Engineer: The surface this binder covers is mostly helical, a hydrophobic patch of methionine, isoleucine and phenylalanine with charged residues around its rim. It belongs to a DUF982 domain-containing protein from an unclassified Mesorhizobium.

The target sequence is: MALHWFNPPVPVRTERPGIIRNVNNAEKAGEELMKWTKRGPCWDLAVRVCMAVIFDEMGAEEARKAFLAAAKEEGTLLPPNGK

The starting minibinder, 94 residues long, is: SEAERTERDAQELFGLLKEFAELLRMLRRRPTSATMREIERTYRRILAAARKLGEPTARFYKGFPAEHTARAARRVAGASPEIAGRLLEMIRRN

The two are predicted to dock like this:
């Protein structure tokens, strides 16, 4: 089964302080989204886009962009260089 | 803990979704009754797994797989109208 890779990965905070998760595919992005709490419009779109990518209906870059916006909405997005 | 349970439930759901997507790809290539039966079984397991994650999630994962299954039915209809009909009936009944 082929994964839908993100380039570059999207770095997010985890429930453990100081532990970073580099989300590098649409499938992992979908799993992360289910853990999040705000579930606003960016979250809704990211879930729909990640699903479309998993079903080969959209490209992985669309899921990466939507996931990045949802991570920002949730407040869990890390800067690219860790600052 | 609740966070660990949620992660396990999310992993189960997305594992099933990945399997479902692969089964739909297989069905498009070879529309067989055996693959259709696996699709029906996996669809019900997806709905059950989504319910473990709560009401907003369950609602999303009822409608979203249904939409993609309907697209699969259109793609397979030329090769197998019977299988296409079974896909649409699966959505309607669940």
């Amino acid at each position: 089964m082929a994964l839908h890779w993100f380039n570059p990965p999207v770095p997010v905070r985890t429930e453990r302080p100081g532990i970073i998760r580099n989300v590098n595919n649409a499938e992992k992005a979908g799993e992360e989204l289910m853990k999040w709490t705000k579930r606003g419009p960016c979250w809704d779109l990211a879930v729909r886009v990640c699903m479309a990518v998993i079903f080969d209906e959209m490209g992985a870059e669309e899921a990466r962009k939507a996931f990045l916006a949802a991570a920002k909405e949730e407040g869990t997005l890390l800067p690219p260089n860790g600052k | 803990s609740e966070a660990e349970r949620t992660e396990r439930d999310a992993q189960e759901l997305f594992g099933l979704l990945k399997e479902f997507a692969e089964l739909l790809r297989m069905l498009r290539r070879r529309p067989t009754s055996a693959t259709m039966r696996e699709i029906e079984r996996t669809y019900r397991r997806i709905l059950a797994a989504a319910r473990k994650l709560g009401e907003p999630t369950a609602r999303f994962y009822k409608g979203f797989p249904a939409e993609h299954t309907a697209r699969a039915a259109r793609r397979v209809a030329g090769a197998s109208p019977e299988i296409a009909g079974r896909l649409l009936e699966m959505i309607r009944r669940n």

Analyst: Binder helices 1 and 3 do most of the covering, lying across target Met34, Met51, Ile54 and Phe55. Every structure and outcome here is computed, and none is measured in an experiment. Each trial is compared with the template, the best design so far.

Engineer: How would R71K change the binder's predicted engagement with the target?

Analyst: It leaves predicted engagement about unchanged, so the template stays. Binder Arg71, on helix 3, forms a salt bridge with target Glu57. Lysine keeps both the positive charge and the bridge, which probably explains the tie.

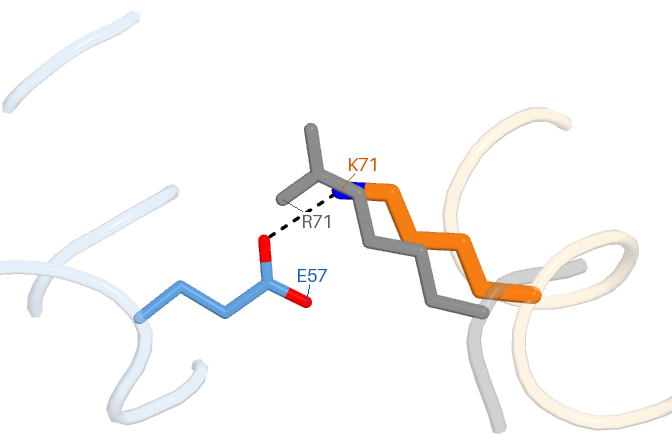
R71K is shown beside target Glu57, with the old side chain gray, the new one orange and the target's residues blue. Each close-up shows one of several predicted models, with close polar atoms joined by dashes; the text counts only contacts that most of the models share.

Engineer: Is F64L expected to make the binder stick better?

Analyst: Yes, it improves predicted binding and enters the template. On binder helix 3, Phe64 rests against target Met51 and Ala52, whereas leucine meets Arg48 and Met51. Binder Pro65 also gains contact with target Met51, and binder His68 with target Ala52, while binder Glu7 stops leaning on target Lys35. The smaller hydrophobic side chain may let its neighbours settle closer.

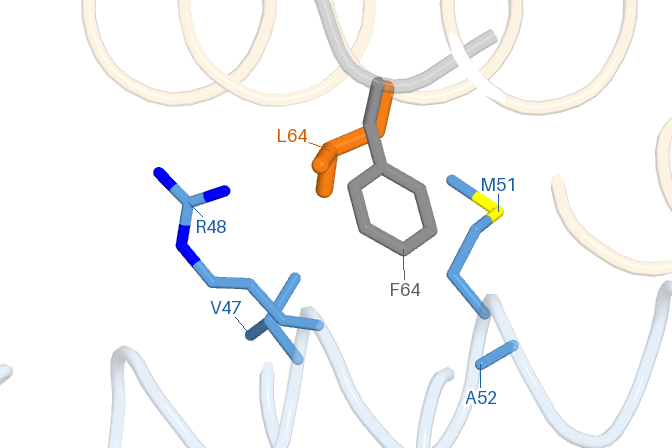
F64L is shown with target Val47, Arg48, Met51 and Ala52.

Engineer: Does the R75Y variant retain less predicted affinity than the template?

Analyst: Yes, it is predicted to retain far less, and it is dropped. Binder Arg75, on helix 3, makes a salt bridge with target Glu57. Uncharged tyrosine cannot do that, but the variant cannot be placed reliably on the target, so there are no new contacts to show why the loss is so large.

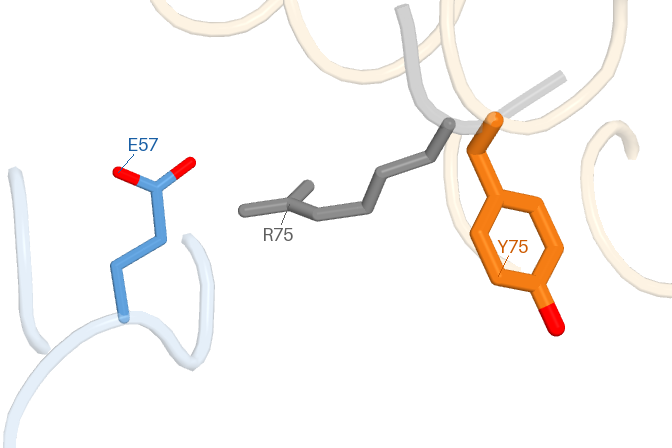
R75Y is shown with target Glu57.

Engineer: What verdict would you give A10E+F20Y?

Analyst: Unfavourable; computed binding goes down, and neither helix 1 substitution is kept. Binder Ala10 touches target Glu31 and Met34, while glutamate keeps Met34 and forms a salt bridge with target Arg39. Binder position 20 meets target Phe55 with either ring.

Elsewhere, binder Phe14 gains target Glu27, but binder Glu7, Gln11 and Leu64 lose target Arg21, Glu31 and Arg48, respectively. An acid near target Glu31 may shift the binder, or the tyrosine hydroxyl may suit the hydrophobic patch poorly. The trial cannot separate the two.

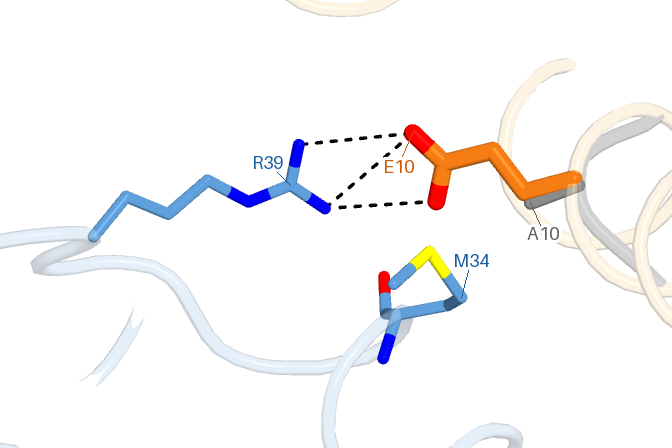
A10E is shown with target Met34 and Arg39, the old binder laid onto the new pose.

Engineer: What would Y61I do to engagement?

Analyst: It greatly strengthens modelled engagement and is carried forward. Binder Tyr61, on helix 3, lies against target Met34, Val47 and Met51. Isoleucine only grazes the latter two, and binder Pro65 loses its contact with target Met51. Less contact does not itself explain a gain. Perhaps the bulky ring and its polar hydroxyl fit badly in this hydrophobic spot.

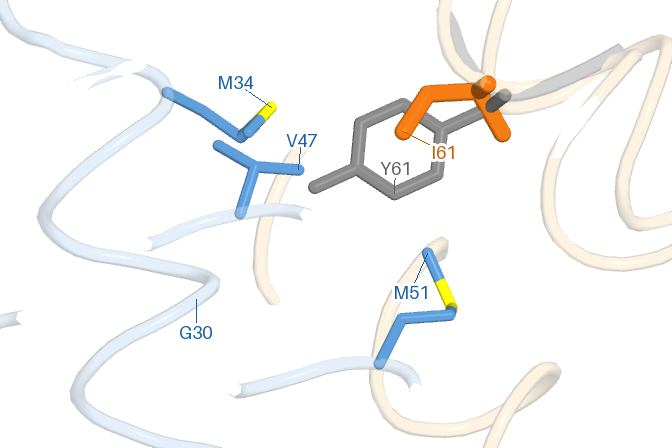
Y61I is shown with target Gly30, Met34, Val47 and Met51.

Engineer: Does K18S+P65L make the binder stick better in the predictions?

Analyst: Yes, predicted binding improves, and both join the template. On binder helix 1, Lys18 skims target Leu3, Glu27 and Ile54, while serine sits against target Met1. On binder helix 3, Pro65 brushes target Phe55, and leucine lightly reaches both Met51 and Phe55. Replacing proline could steady the helix by restoring a backbone hydrogen bond, but neither substitution can take the credit alone.

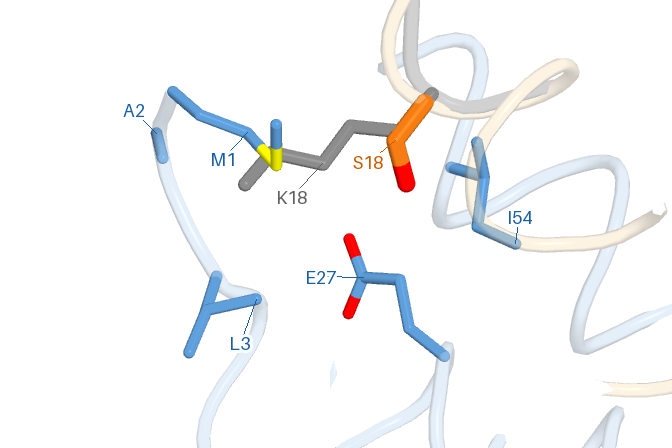
K18S is shown with target Met1, Ala2, Leu3, Glu27 and Ile54.

Engineer: Is the E7K variant expected to retain less affinity than the template?

Analyst: No, its predicted affinity is about the same, and the template stands. Binder Glu7, on helix 1, bridges to target Arg21 but sits near the similarly charged target Glu15. Lysine gives up the bridge and has Arg21 as its like-charged neighbour. This mixed stretch of rim seems to prefer neither charge.

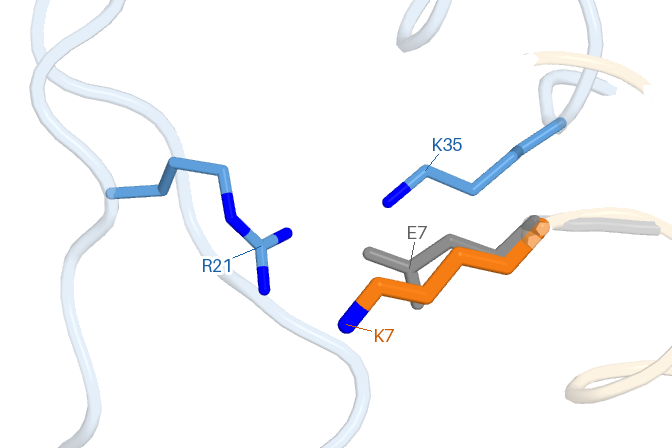
E7K is shown with target Arg21 and Lys35.

Engineer: What is the verdict on H68L?

Analyst: Neutral; computed binding is flat, so histidine stays. Binder His68, on helix 3, contacts target Met51, Ala52, Phe55 and Glu57, with a hydrogen bond to the last. Leucine loses Glu57 but keeps the hydrophobic partners, and binder Leu65 closes in on target Phe55. The nonpolar contact may offset the missing bond.

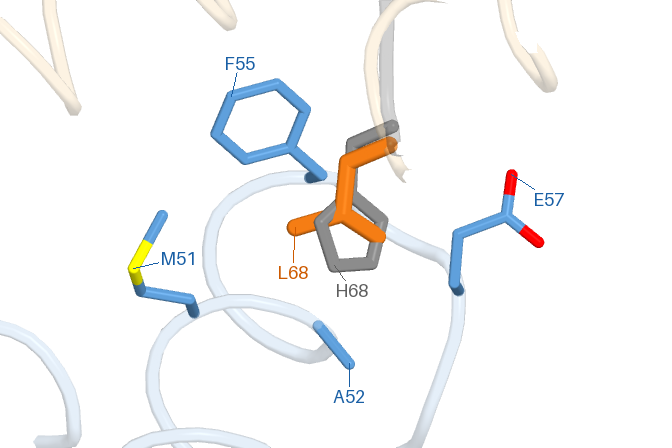
H68L is shown with target Met51, Ala52, Phe55 and Glu57.

Engineer: How would Q11R change engagement?

Analyst: Modelled engagement is essentially unchanged, and the substitution is not kept. Binder Gln11, on helix 1, lies against target Glu31. Arginine keeps that contact without forming a salt bridge, and it brings its charge near target Lys28. Any attraction to the acid may be cancelled by the lysine.

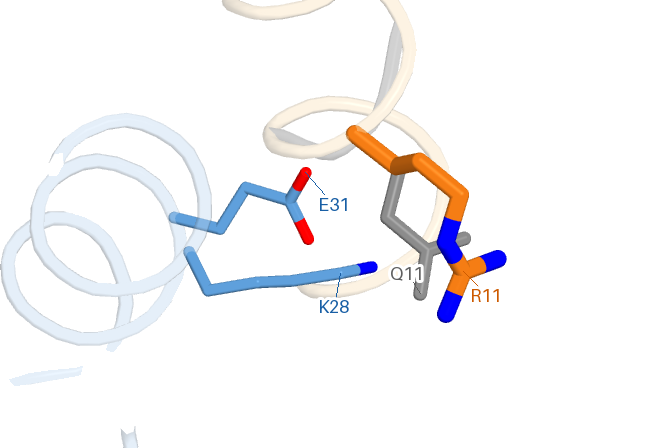
Q11R is shown with target Lys28 and Glu31.

Engineer: Is L17F predicted to make the binder stick better?

Analyst: No, predicted binding stays roughly where it is, and leucine remains. Binder Leu17, on helix 1, nestles against target Met51 and Phe55, and phenylalanine has the same partners. Either hydrophobic side chain appears sufficient to cover them.

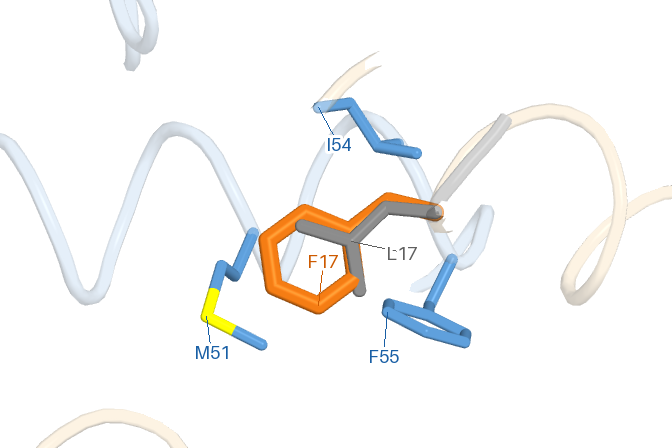
L17F is shown with target Met51, Ile54 and Phe55.

Engineer: Does the S33D variant retain less computed affinity?

Analyst: No, computed affinity is about the same, so the template is unchanged. Binder Ser33, on helix 2, makes no consistent contact with the target, and neither does aspartate. The added charge presumably has no partner to act on.

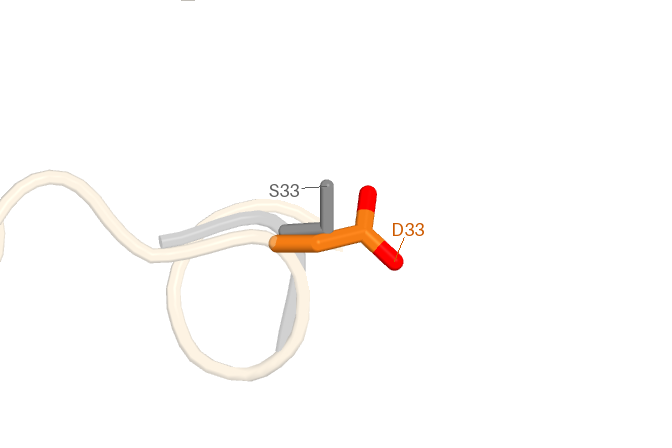
S33D is shown with no target residue close enough to be drawn.

Engineer: How would you judge A10L+L53G?

Analyst: Neutral; predicted binding is level, and the pair is set aside. On binder helix 1, leucine keeps Ala10's contacts with target Glu31 and Met34 and adds Lys35. On binder helix 2, glycine gives up Leu53's contact with target Met34.

Binder Glu7 gains a salt bridge to target Lys35 but approaches target Glu32, and binder Arg25 comes to rest on target Asp56. Meanwhile binder Thr6 and Leu17 lose target Lys35 and Phe55, respectively. Gains and losses may balance, or both substitutions may matter little.

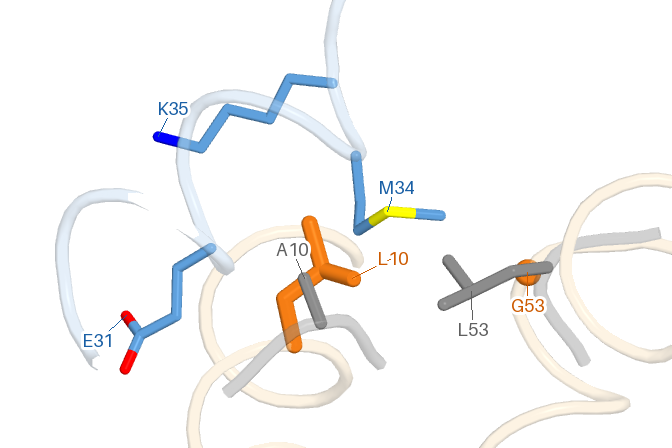
A10L+L53G is shown with target Glu31, Met34 and Lys35.

Engineer: How would F60P affect engagement?

Analyst: It leaves predicted engagement about unchanged, and phenylalanine stays. Binder Phe60, on helix 3, spreads over target Trp43, Asp44, Val47 and Arg48, while proline only just reaches Trp43. Binder His68 also loses target Met51 and its hydrogen bond to target Glu57. New salt bridges, from binder Glu7 to target Lys35 and binder Glu67 to target Arg48, might compensate, though the contacts do not fully explain the tie.

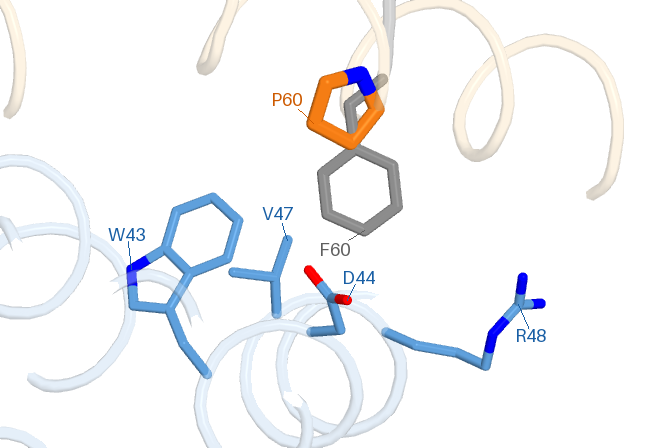
F60P is shown with target Trp43, Asp44, Val47 and Arg48.

Engineer: Would H68L+T69V be expected to make the binder stick better?

Analyst: No, modelled binding stays roughly the same, and neither is adopted. On binder helix 3, Leu68 keeps histidine's contacts with target Met51 and Phe55 but loses Ala52 and Glu57, hydrogen bond included. Binder position 69 has no lasting target contact either way. Binder Leu65 again gains target Phe55, while binder Arg71 lies less snugly against target Glu57. The outcome matches H68L alone, suggesting that valine adds little.

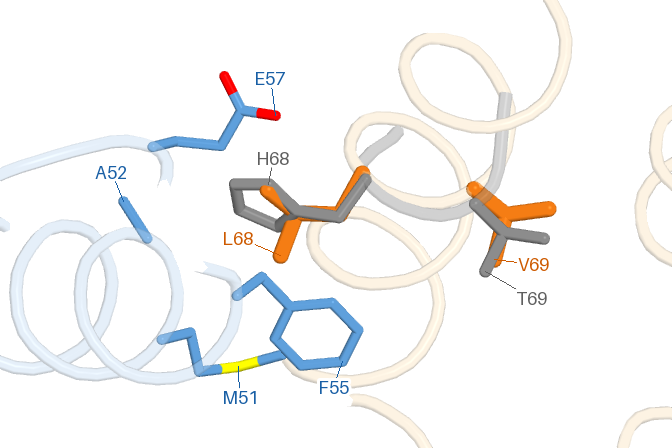
H68L+T69V is shown with target Met51, Ala52, Phe55 and Glu57.

Engineer: Does R71E leave less predicted affinity than the template has?

Analyst: No, it is predicted to retain about the same, and the template holds. Glutamate on binder helix 3 still touches target Glu57, but the salt bridge from binder Arg71 is gone, as is the one from binder Arg75. These bridges therefore look dispensable in this template, which cautions against blaming the R75Y result on a lost bridge alone.

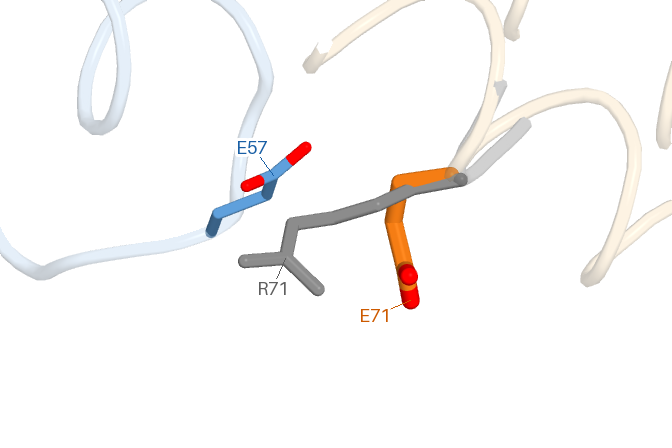
R71E is shown with target Glu57.

Engineer: What verdict does F14W+T69I get?

Analyst: Neutral; expected binding is flat, and the pair is not kept. Binder Phe14, on helix 1, sits among target Gly30, Glu31, Met34 and Ile54. Tryptophan keeps these, adds target Val47, Cys50 and Met51, and hydrogen bonds to the Gly30 backbone. Binder position 69, on helix 3, still has no stable partner.

Binder Arg25, Ile61 and Leu65 gain contact with target Asp56, Met51 and Phe55, respectively, while binder Leu17 loses Phe55. The larger ring apparently fits, but the contacts do not explain why it brings no gain.

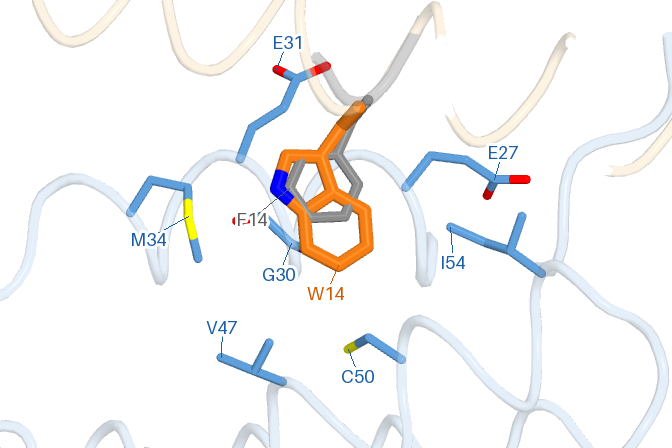
F14W is shown with target Glu27, Gly30, Glu31, Met34, Val47, Cys50 and Ile54.

Engineer: Which design ranks best overall?

Analyst: The one carrying Y61I+F64L+K18S+P65L, which has a confidently modelled interface and is predicted to bind far better than the start.

Its sequence is: SEAERTERDAQELFGLLSEFAELLRMLRRRPTSATMREIERTYRRILAAARKLGEPTARFIKGLLAEHTARAARRVAGASPEIAGRLLEMIRRN

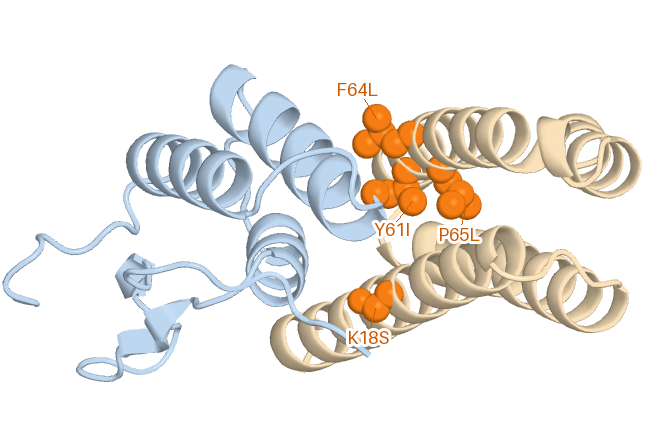
The whole final complex is shown with the target pale blue, the binder pale orange and the side chains that differ from the start as orange spheres.

Engineer: So what does this target want from a binder?

Analyst: The predictions favour hydrophobic cover over target Met34, Met51, Ile54 and Phe55. Binder Ala10, Phe14, Leu17, Phe20, Ala21 and Leu24 supply it from helix 1, and Leu64 and His68 from helix 3. At binder positions 61 and 64, medium aliphatic side chains do better than the aromatic rings they replace, and Ser18 and Leu65 are favoured as a pair.

Around the rim, binder Glu7, Arg25 and Thr57 make polar links to target Arg21, Asp56 and Arg39, respectively, and binder Arg71 and Arg75 pair with target Glu57. Changing the charge at binder position 7, 11 or 71 makes little predicted difference, and designs with more bulk at 14 or 17 gain nothing. The predictions favour keeping binder Arg75 and avoiding tyrosine there, as well as avoiding Glu10 combined with Tyr20.